# Side-chain swaps in a nanobody against a Cytophagales monooxygenase

The starting design is a 125-residue nanobody whose three CDR loops rest against helices, a loop and a strand of its target, an antibiotic biosynthesis monooxygenase from Cytophagales. None of these binders was made or assayed; all structures and binding effects are predictions.

Target: MSIQVFTVASLEAKEGKLEELKQILVGLAEKTRQEKGNIEYLIIEDPSKPHSLFSIEKWENEEAESKHWKTPHLKDTLAKAEGLLAGEPTMHINKGNLLF

Starting design: QVQLVESGGGLVQAGGSLRLACIASGRNSNFFSYAWFRQAPGKEREFVAAINLRLDEEYYGESVKGRFTISRDNAKNTVYLQMNRLKPEDTAVYFCAATQNFSWGLIRETTFDFWGQGTQVTVSS

The predicted pose of the binder on its target:
Amino acid sequence: MSIQVFTVASLEAKEGKLEELKQILVGLAEKTRQEKGNIEYLIIEDPSKPHSLFSIEKWENEEAESKHWKTPHLKDTLAKAEGLLAGEPTMHINKGNLLF
Amino acid sequence: QVQLVESGGGLVQAGGSLRLACIASGRNSNFFSYAWFRQAPGKEREFVAAINLRLDEEYYGESVKGRFTISRDNAKNTVYLQMNRLKPEDTAVYFCAATQNFSWGLIRETTFDFWGQGTQVTVSS
Repeated sequence: MSIQVFTVASLEAKEGKLEELKQILVGLAEKTRQEKGNIEYLIIEDPSKPHSLFSIEKWENEEAESKHWKTPHLKDTLAKAEGLLAGEPTMHINKGNLLF
Repeated sequence: QVQLVESGGGLVQAGGSLRLACIASGRNSNFFSYAWFRQAPGKEREFVAAINLRLDEEYYGESVKGRFTISRDNAKNTVYLQMNRLKPEDTAVYFCAATQNFSWGLIRETTFDFWGQGTQVTVSS
């Protein structure tokens, strides 16, 4: 039984940079969903947090999640996002077996 | 509970070498990044080196670049600092630090949530 990986990330855009951040994160999600072992990759916004975007991710195993970080599309996204964020992302990465 | 334990410190002559180890233990000890910081008596804590384990990227302070190498051994859940061509100015307590989150700012102390107790390195002239 492989250990699945579940990630929630929170990203806060600098003033005036939210739309650009949305576009690069949606582009990232489109490419990431093509990766072997990506089960889910959602980009969402919470209207009560006007400068924030969130990712909700599910990976088949630790290998898939690790390989994601080495892809050209993730590295390109990180380079573009560094100038768009008000602070660093907050990430919660959990590993375990899905119960239902 | 996660613990970081440093080892490998000691007394060495100028020009010599030491290899520090940082061993992580406990539940959820899979860290995103590790760093080494050092503090000499009467001085502020100084960034030495960091490694991002997912990006396989290494970062070095200017004063140690070319002399120190950070590396990892995933089989032993251990991060090393190889320190070559040591100088008396390298004398300090060396601390291992780690974070479970991604960060661009691996040179900042505030990036790291977990810290070891430190190991003394003394370089005699």

Numbering is sequential along each chain, not by an antibody scheme. Below, residues between 65 and 95 are the target's, and all others are the binder's.

The binder's Phe32, Leu55 and Phe102 gather around target Trp69. In CDR2, Arg54 and Asp56 form salt bridges with target Glu65 and Lys70, respectively. In CDR3, Trp104 lies between target Leu78 and Pro89, while Ser103, Gly105 and Arg108 engage Glu88. Each variant is made from, and compared with, the best design so far, called the incumbent.

## 1. Arg54→Tyr/Thr111→Gly

Here Arg54→Tyr/Thr111→Gly is examined. Predicted binding is greatly diminished, and no reliable pose emerges. Thr111 has no stable contact to lose, whereas tyrosine cannot reproduce Arg54's salt bridge with target Glu65, making that swap the likelier cause.

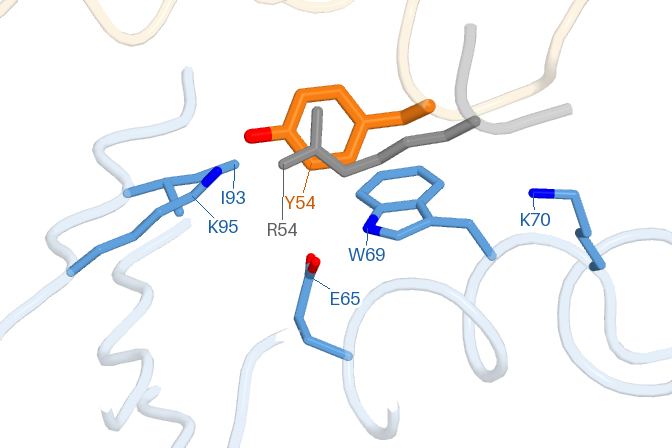
Arg54→Tyr near target Glu65, Trp69 and Lys70, with the old side chain gray, the new one orange and target residues blue. Here and below, any dashes link polar atoms that lie close in one sampled model; the discussion ignores those that don't recur across predictions.

## 2. Arg54→Met/Phe102→Trp

The predicted effect of Arg54→Met/Phe102→Trp on binding is a large reduction. The binder cannot be placed with confidence. Methionine keeps much of arginine's length without its charge, and tryptophan may crowd the space Phe102 fills among target Trp69, Leu78 and Pro89.

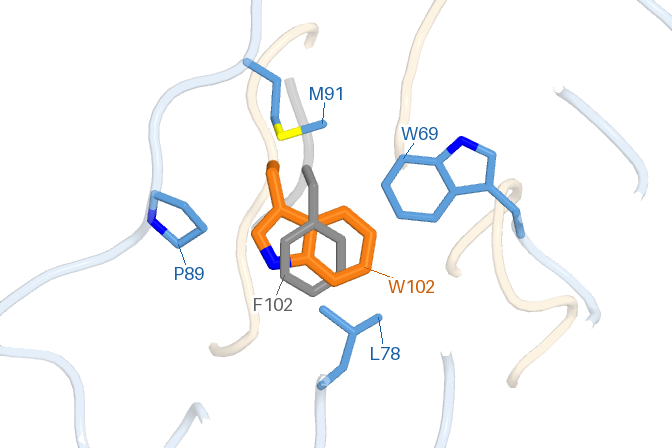
Phe102→Trp with target Trp69, Leu78, Pro89 and Met91.

## 3. Arg54→Lys/Gly105→Lys

When Arg54→Lys/Gly105→Lys is introduced, the modelled complex is tighter. Lysine, also long and positive, preserves the Glu65 salt bridge, the Trp69 contact and the backbone hydrogen bond to target Lys70. Lys105 only grazes Glu88, giving up glycine's backbone hydrogen bond, while Asp56 settles against Lys70. These contacts do not clearly explain the gain. Both swaps enter the incumbent.

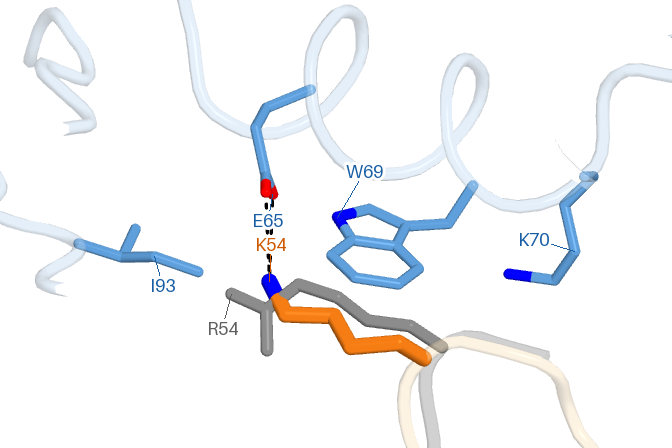
Arg54→Lys beside target Glu65, Trp69 and Lys70.

## 4. Phe32→Val/Asp56→Asn

If the binder is given Phe32→Val/Asp56→Asn, it will likely bind much worse. Its placement becomes uncertain. Valine may be too short to cover target Trp69, Met91 and Ile93 as Phe32 does, and neutral asparagine forfeits the salt bridge to Lys70.

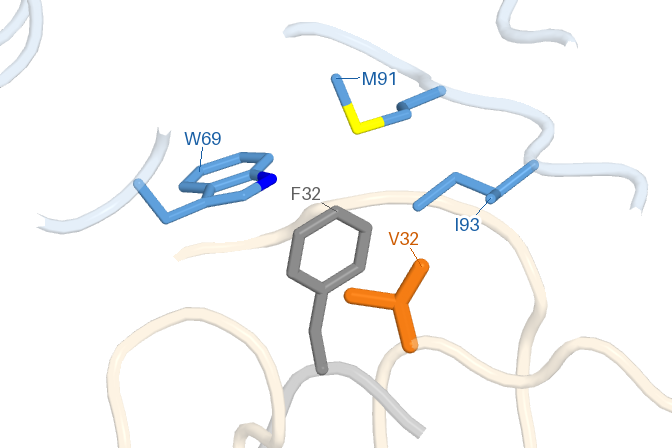
Phe32→Val facing target Trp69, Met91 and Ile93.

## 5. Leu55→Glu/Asp56→Gln

The computed verdict on Leu55→Glu/Asp56→Gln is sharply reduced binding, without a dependable pose. Glutamate brings a charge to where leucine meets target Trp69, Lys75 and Leu78, probably at a cost in desolvation. Glutamine again removes the charge paired with Lys70.

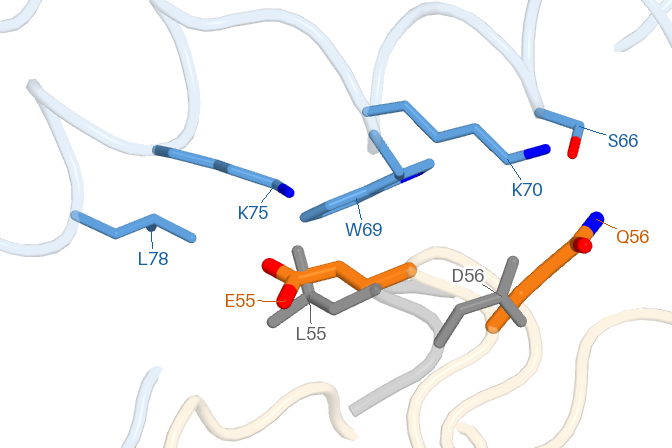
Leu55→Glu/Asp56→Gln with target Trp69, Lys70, Lys75 and Leu78.

## 6. Phe32→Met/Lys54→Phe

Phe32→Met/Lys54→Phe likely makes a far poorer binder than the incumbent. No convincing complex forms in the prediction. Both positions border target Trp69, but a ring at 54 cannot pair with Glu65, and may not compensate for the ring lost at 32.

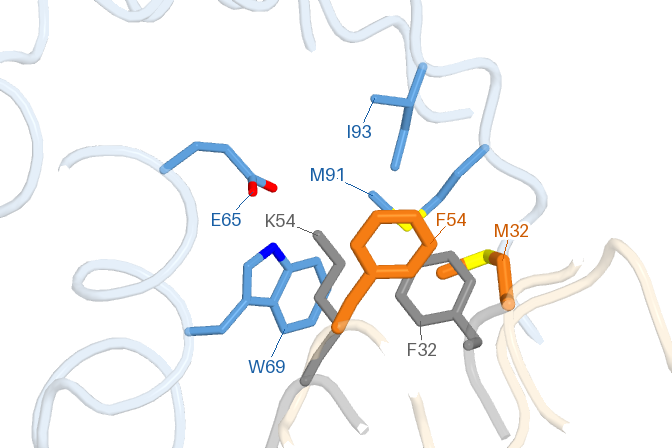
Phe32→Met/Lys54→Phe near target Glu65, Trp69, Met91 and Ile93.

## 7. Asn30→Asp/Leu55→Met

Here Asn30→Asp/Leu55→Met is examined. Predicted binding is enhanced. Where asparagine only brushes target Lys95, aspartate forms a salt bridge. Flexible Met55 keeps leucine's contacts with Trp69, Lys75 and Leu78 and adds a backbone hydrogen bond to Lys75, although Phe102 leaves Trp69. Either swap may account for the gain, and both are carried forward.

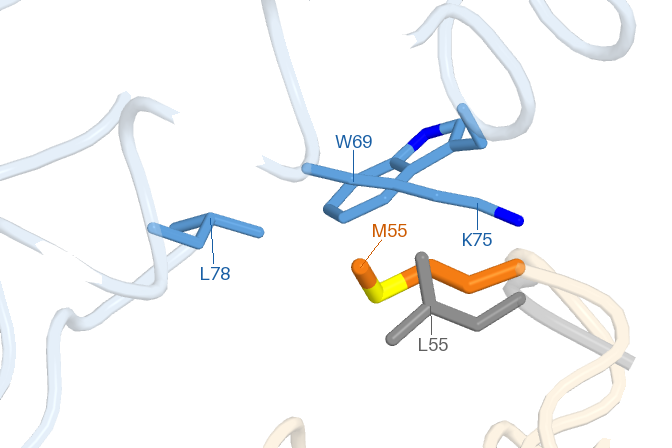
Leu55→Met against target Trp69, Lys75 and Leu78.

## 8. Trp104→Tyr/Thr111→Lys

The predicted effect of Trp104→Tyr/Thr111→Lys is a reduction in binding. Trp104 hydrogen-bonds to target Leu78's backbone and to Glu88, and also touches Ala81, Glu82, Leu85 and Pro89; tyrosine here retains only packing against Leu78. Lys111 gains a salt bridge to Glu88 as Ser103 loses its hydrogen bond there, apparently a poor exchange.

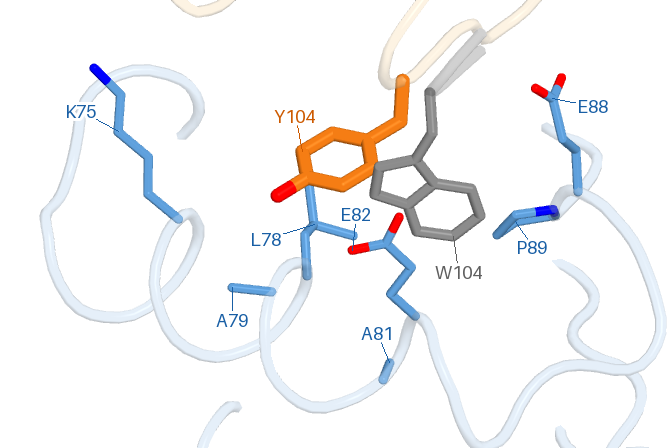
Trp104→Tyr with target Leu78, Ala81, Glu82, Glu88 and Pro89.

## 9. Trp104→Tyr/Ile107→Pro

When Trp104→Tyr/Ile107→Pro is introduced, the modelled complex is weaker. Tyr104 again reaches only target Leu78, and Ser103 releases Glu88. Position 107 makes no lasting contact either way, though proline could distort the loop. New salt bridges, Glu57 to Lys75 and Lys105 to Glu82, seem insufficient compensation.

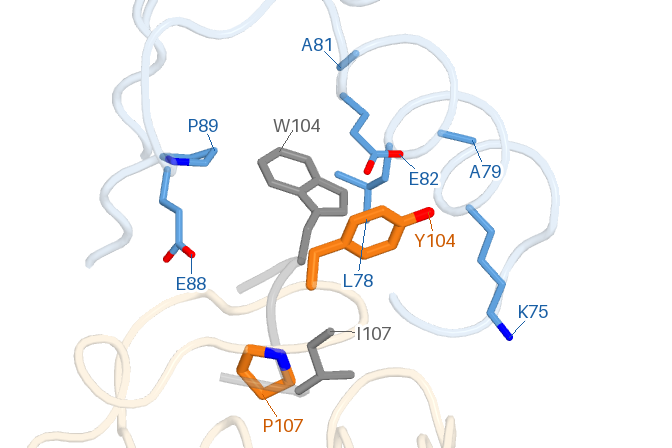
Trp104→Tyr among target Leu78, Glu82, Glu88 and Pro89.

## 10. Phe32→Leu/Lys54→Tyr

If given Phe32→Leu/Lys54→Tyr, the binder will likely bind far worse. The pose is again unresolved. In the incumbent, Lys54 no longer bridges to target Glu65, but it and Phe32 both lie against Trp69. Branched leucine and rigid tyrosine may fit that ring's surroundings poorly.

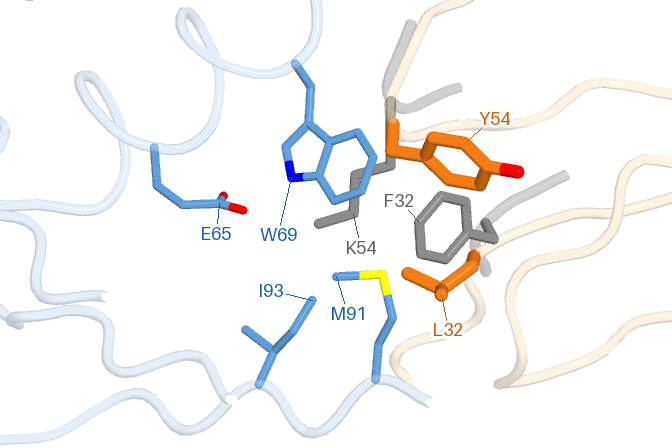
Phe32→Leu/Lys54→Tyr around target Glu65, Trp69, Met91 and Ile93.

## 11. Trp104→Tyr/Arg108→Asp

The computed verdict on Trp104→Tyr/Arg108→Asp is improved binding, and the variant becomes the incumbent. This time tyrosine keeps the hydrogen bonds to target Leu78 and Glu88 and nestles against Leu78, Glu82, Leu85 and Pro89. Arg108 has already lost its Glu88 salt bridge, and aspartate makes no stable contact either. Comparison with variants 8 and 9 suggests that tyrosine's fit depends on the rest of CDR3, though the contacts do not explain the gain over tryptophan.

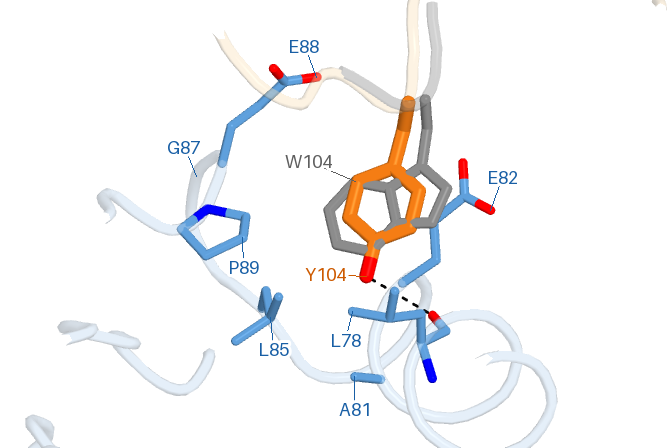
Trp104→Tyr beside target Leu78, Glu82, Leu85, Glu88 and Pro89.

## 12. Met55→Lys/Phe102→Gly

Met55→Lys/Phe102→Gly likely yields a much poorer binder, for which no trustworthy pose is found. Glycine removes the ring covering target Leu78, Pro89 and Met91. Lysine brings charge to methionine's largely nonpolar site, where target Lys75 may also repel it.

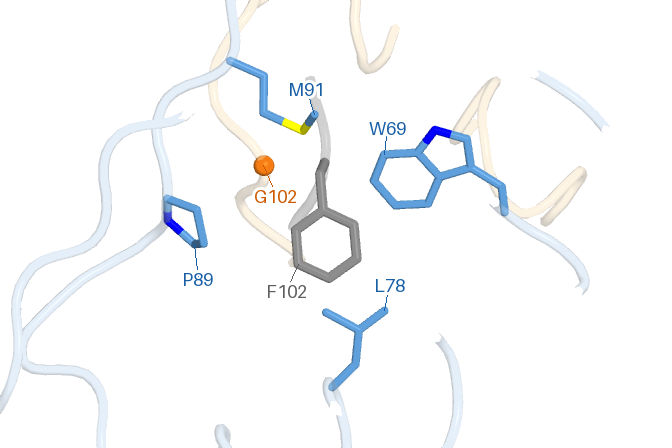
Phe102→Gly with target Trp69, Leu78, Pro89 and Met91.

## 13. Asp30→Gly/Lys54→Glu

Here Asp30→Gly/Lys54→Glu is examined. Predicted binding is diminished. Glycine abandons the salt bridge with target Lys95. Glu54 keeps the Trp69 contact and the backbone hydrogen bond to Lys70, but sits near the like charge of Glu65. A flexible, charged residue thus seems able to hold the pose here, although a negative one is probably less suitable.

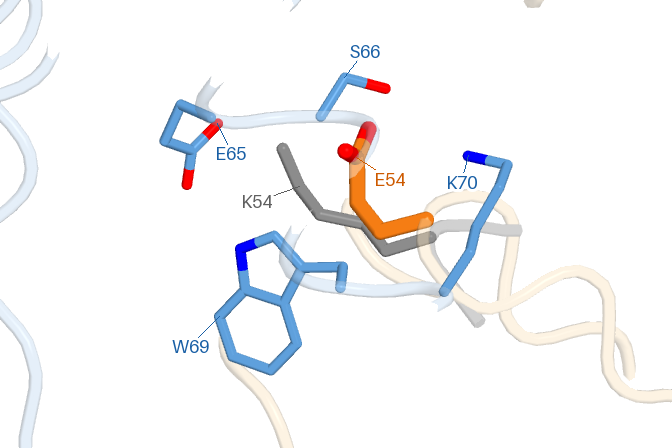
Lys54→Glu near target Glu65, Trp69 and Lys70.

## 14. Ser103→Asn/Tyr104→His

The predicted effect of Ser103→Asn/Tyr104→His is a steep reduction in binding. Asparagine touches target Glu88 without serine's hydrogen bond. Histidine, smaller and more polar than tyrosine, keeps only the backbone hydrogen bond to Glu88. Lys54 and Met55 also lose their backbone hydrogen bonds, suggesting that the disturbance reaches CDR2.

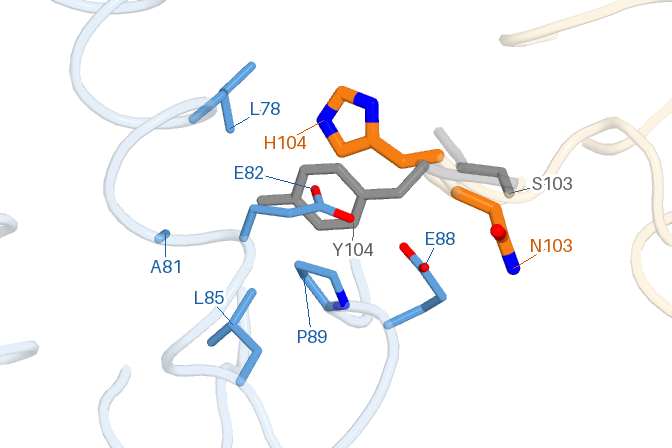
Ser103→Asn/Tyr104→His with target Leu78, Glu82, Leu85, Glu88 and Pro89.

## 15. Glu57→Asp/Ser103→Ile

When Glu57→Asp/Ser103→Ile is introduced, the modelled complex is much weaker. The shorter aspartate misses Glu57's salt bridge with target Lys75, and isoleucine, lacking a hydroxyl, merely skims Glu88. Despite some new packing elsewhere, hydrogen bonds from Lys54 to Lys70, Met55 to Lys75 and Tyr104 to Leu78 disappear.

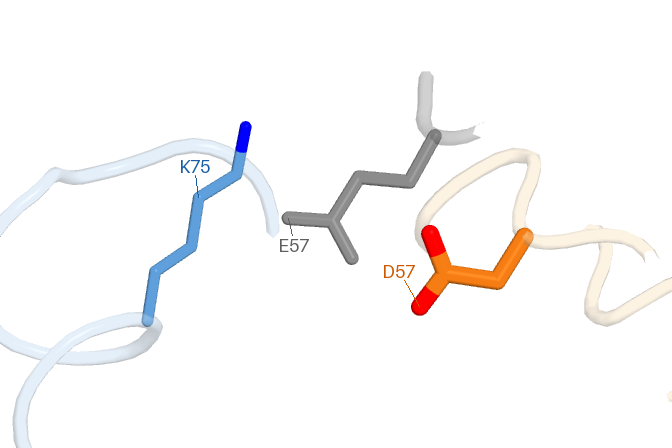
Glu57→Asp beside target Lys75.

## 16. Lys54→Trp/Tyr104→His

If the binder is given Lys54→Trp/Tyr104→His, it will likely bind much worse. It finds no well-defined position. Tryptophan may be too bulky beside target Trp69, and histidine probably cannot fill tyrosine's place between Leu78 and Pro89.

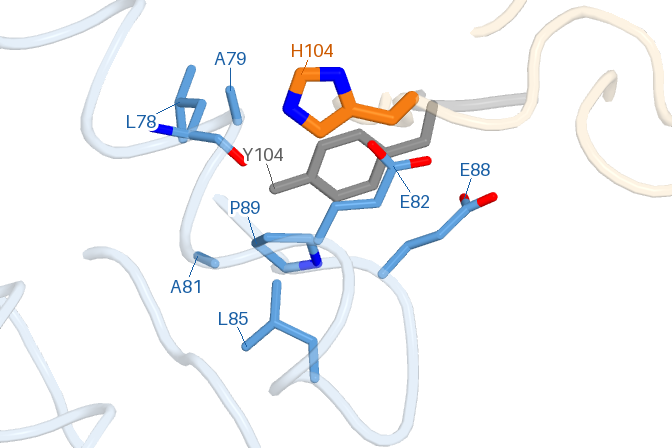
Tyr104→His among target Leu78, Glu82, Leu85 and Pro89.

## 17. Glu57→Ile/Asn101→Arg

The computed verdict on Glu57→Ile/Asn101→Arg is essentially unchanged binding, so the incumbent stays. Isoleucine drops the salt bridge to target Lys75, Arg101 makes only glancing contact with Glu88, and Tyr104 leaves Leu85. The bridge therefore looks dispensable, which points to Ser103→Ile as the likelier problem in variant 15.

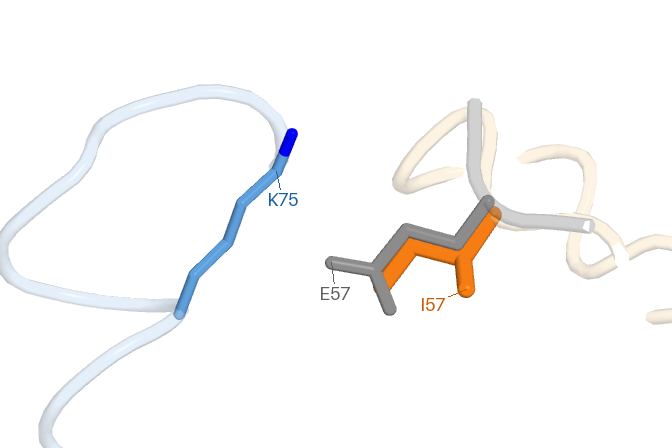
Glu57→Ile beside target Lys75.

## The resulting design

The best design is variant 11, which differs from the start by Asn30→Asp/Arg54→Lys/Leu55→Met/Trp104→Tyr/Gly105→Lys/Arg108→Asp. It is predicted to bind far better than the starting design, with moderate confidence in the interface.

Final design: QVQLVESGGGLVQAGGSLRLACIASGRNSDFFSYAWFRQAPGKEREFVAAINLKMDEEYYGESVKGRFTISRDNAKNTVYLQMNRLKPEDTAVYFCAATQNFSYKLIDETTFDFWGQGTQVTVSS

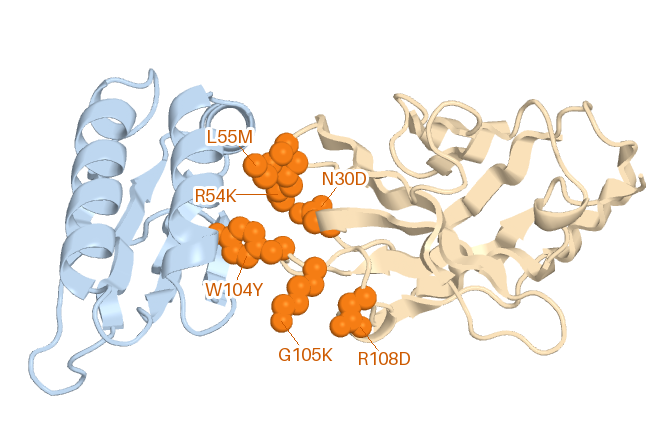
The final complex, with the target pale blue, the binder pale orange and side chains that differ from the start as orange spheres.

## What the target favors

Because all swaps come in pairs, preferences at single positions are inferences. The predictions favor nonpolar cover for target Trp69, Leu78 and Pro89, supplied by phenylalanines at binder positions 32 and 102 and methionine or leucine at 55. Position 54 suits a long, positive side chain. Position 104 needs a large aromatic that can hydrogen-bond to the Leu78 backbone: tryptophan, or tyrosine in a suitable loop.

Around this core, the predictions favor Ser103 for its hydrogen bond to target Glu88, and aspartates at 30 and 56, facing Lys95 and Lys70. They argue against aromatics or methionine at 54, charge at 55, smaller residues at 32, resizing Phe102, larger residues at 103 and histidine at 104. Added salt bridges do not appear to make up for lost packing and hydrogen bonds at the core.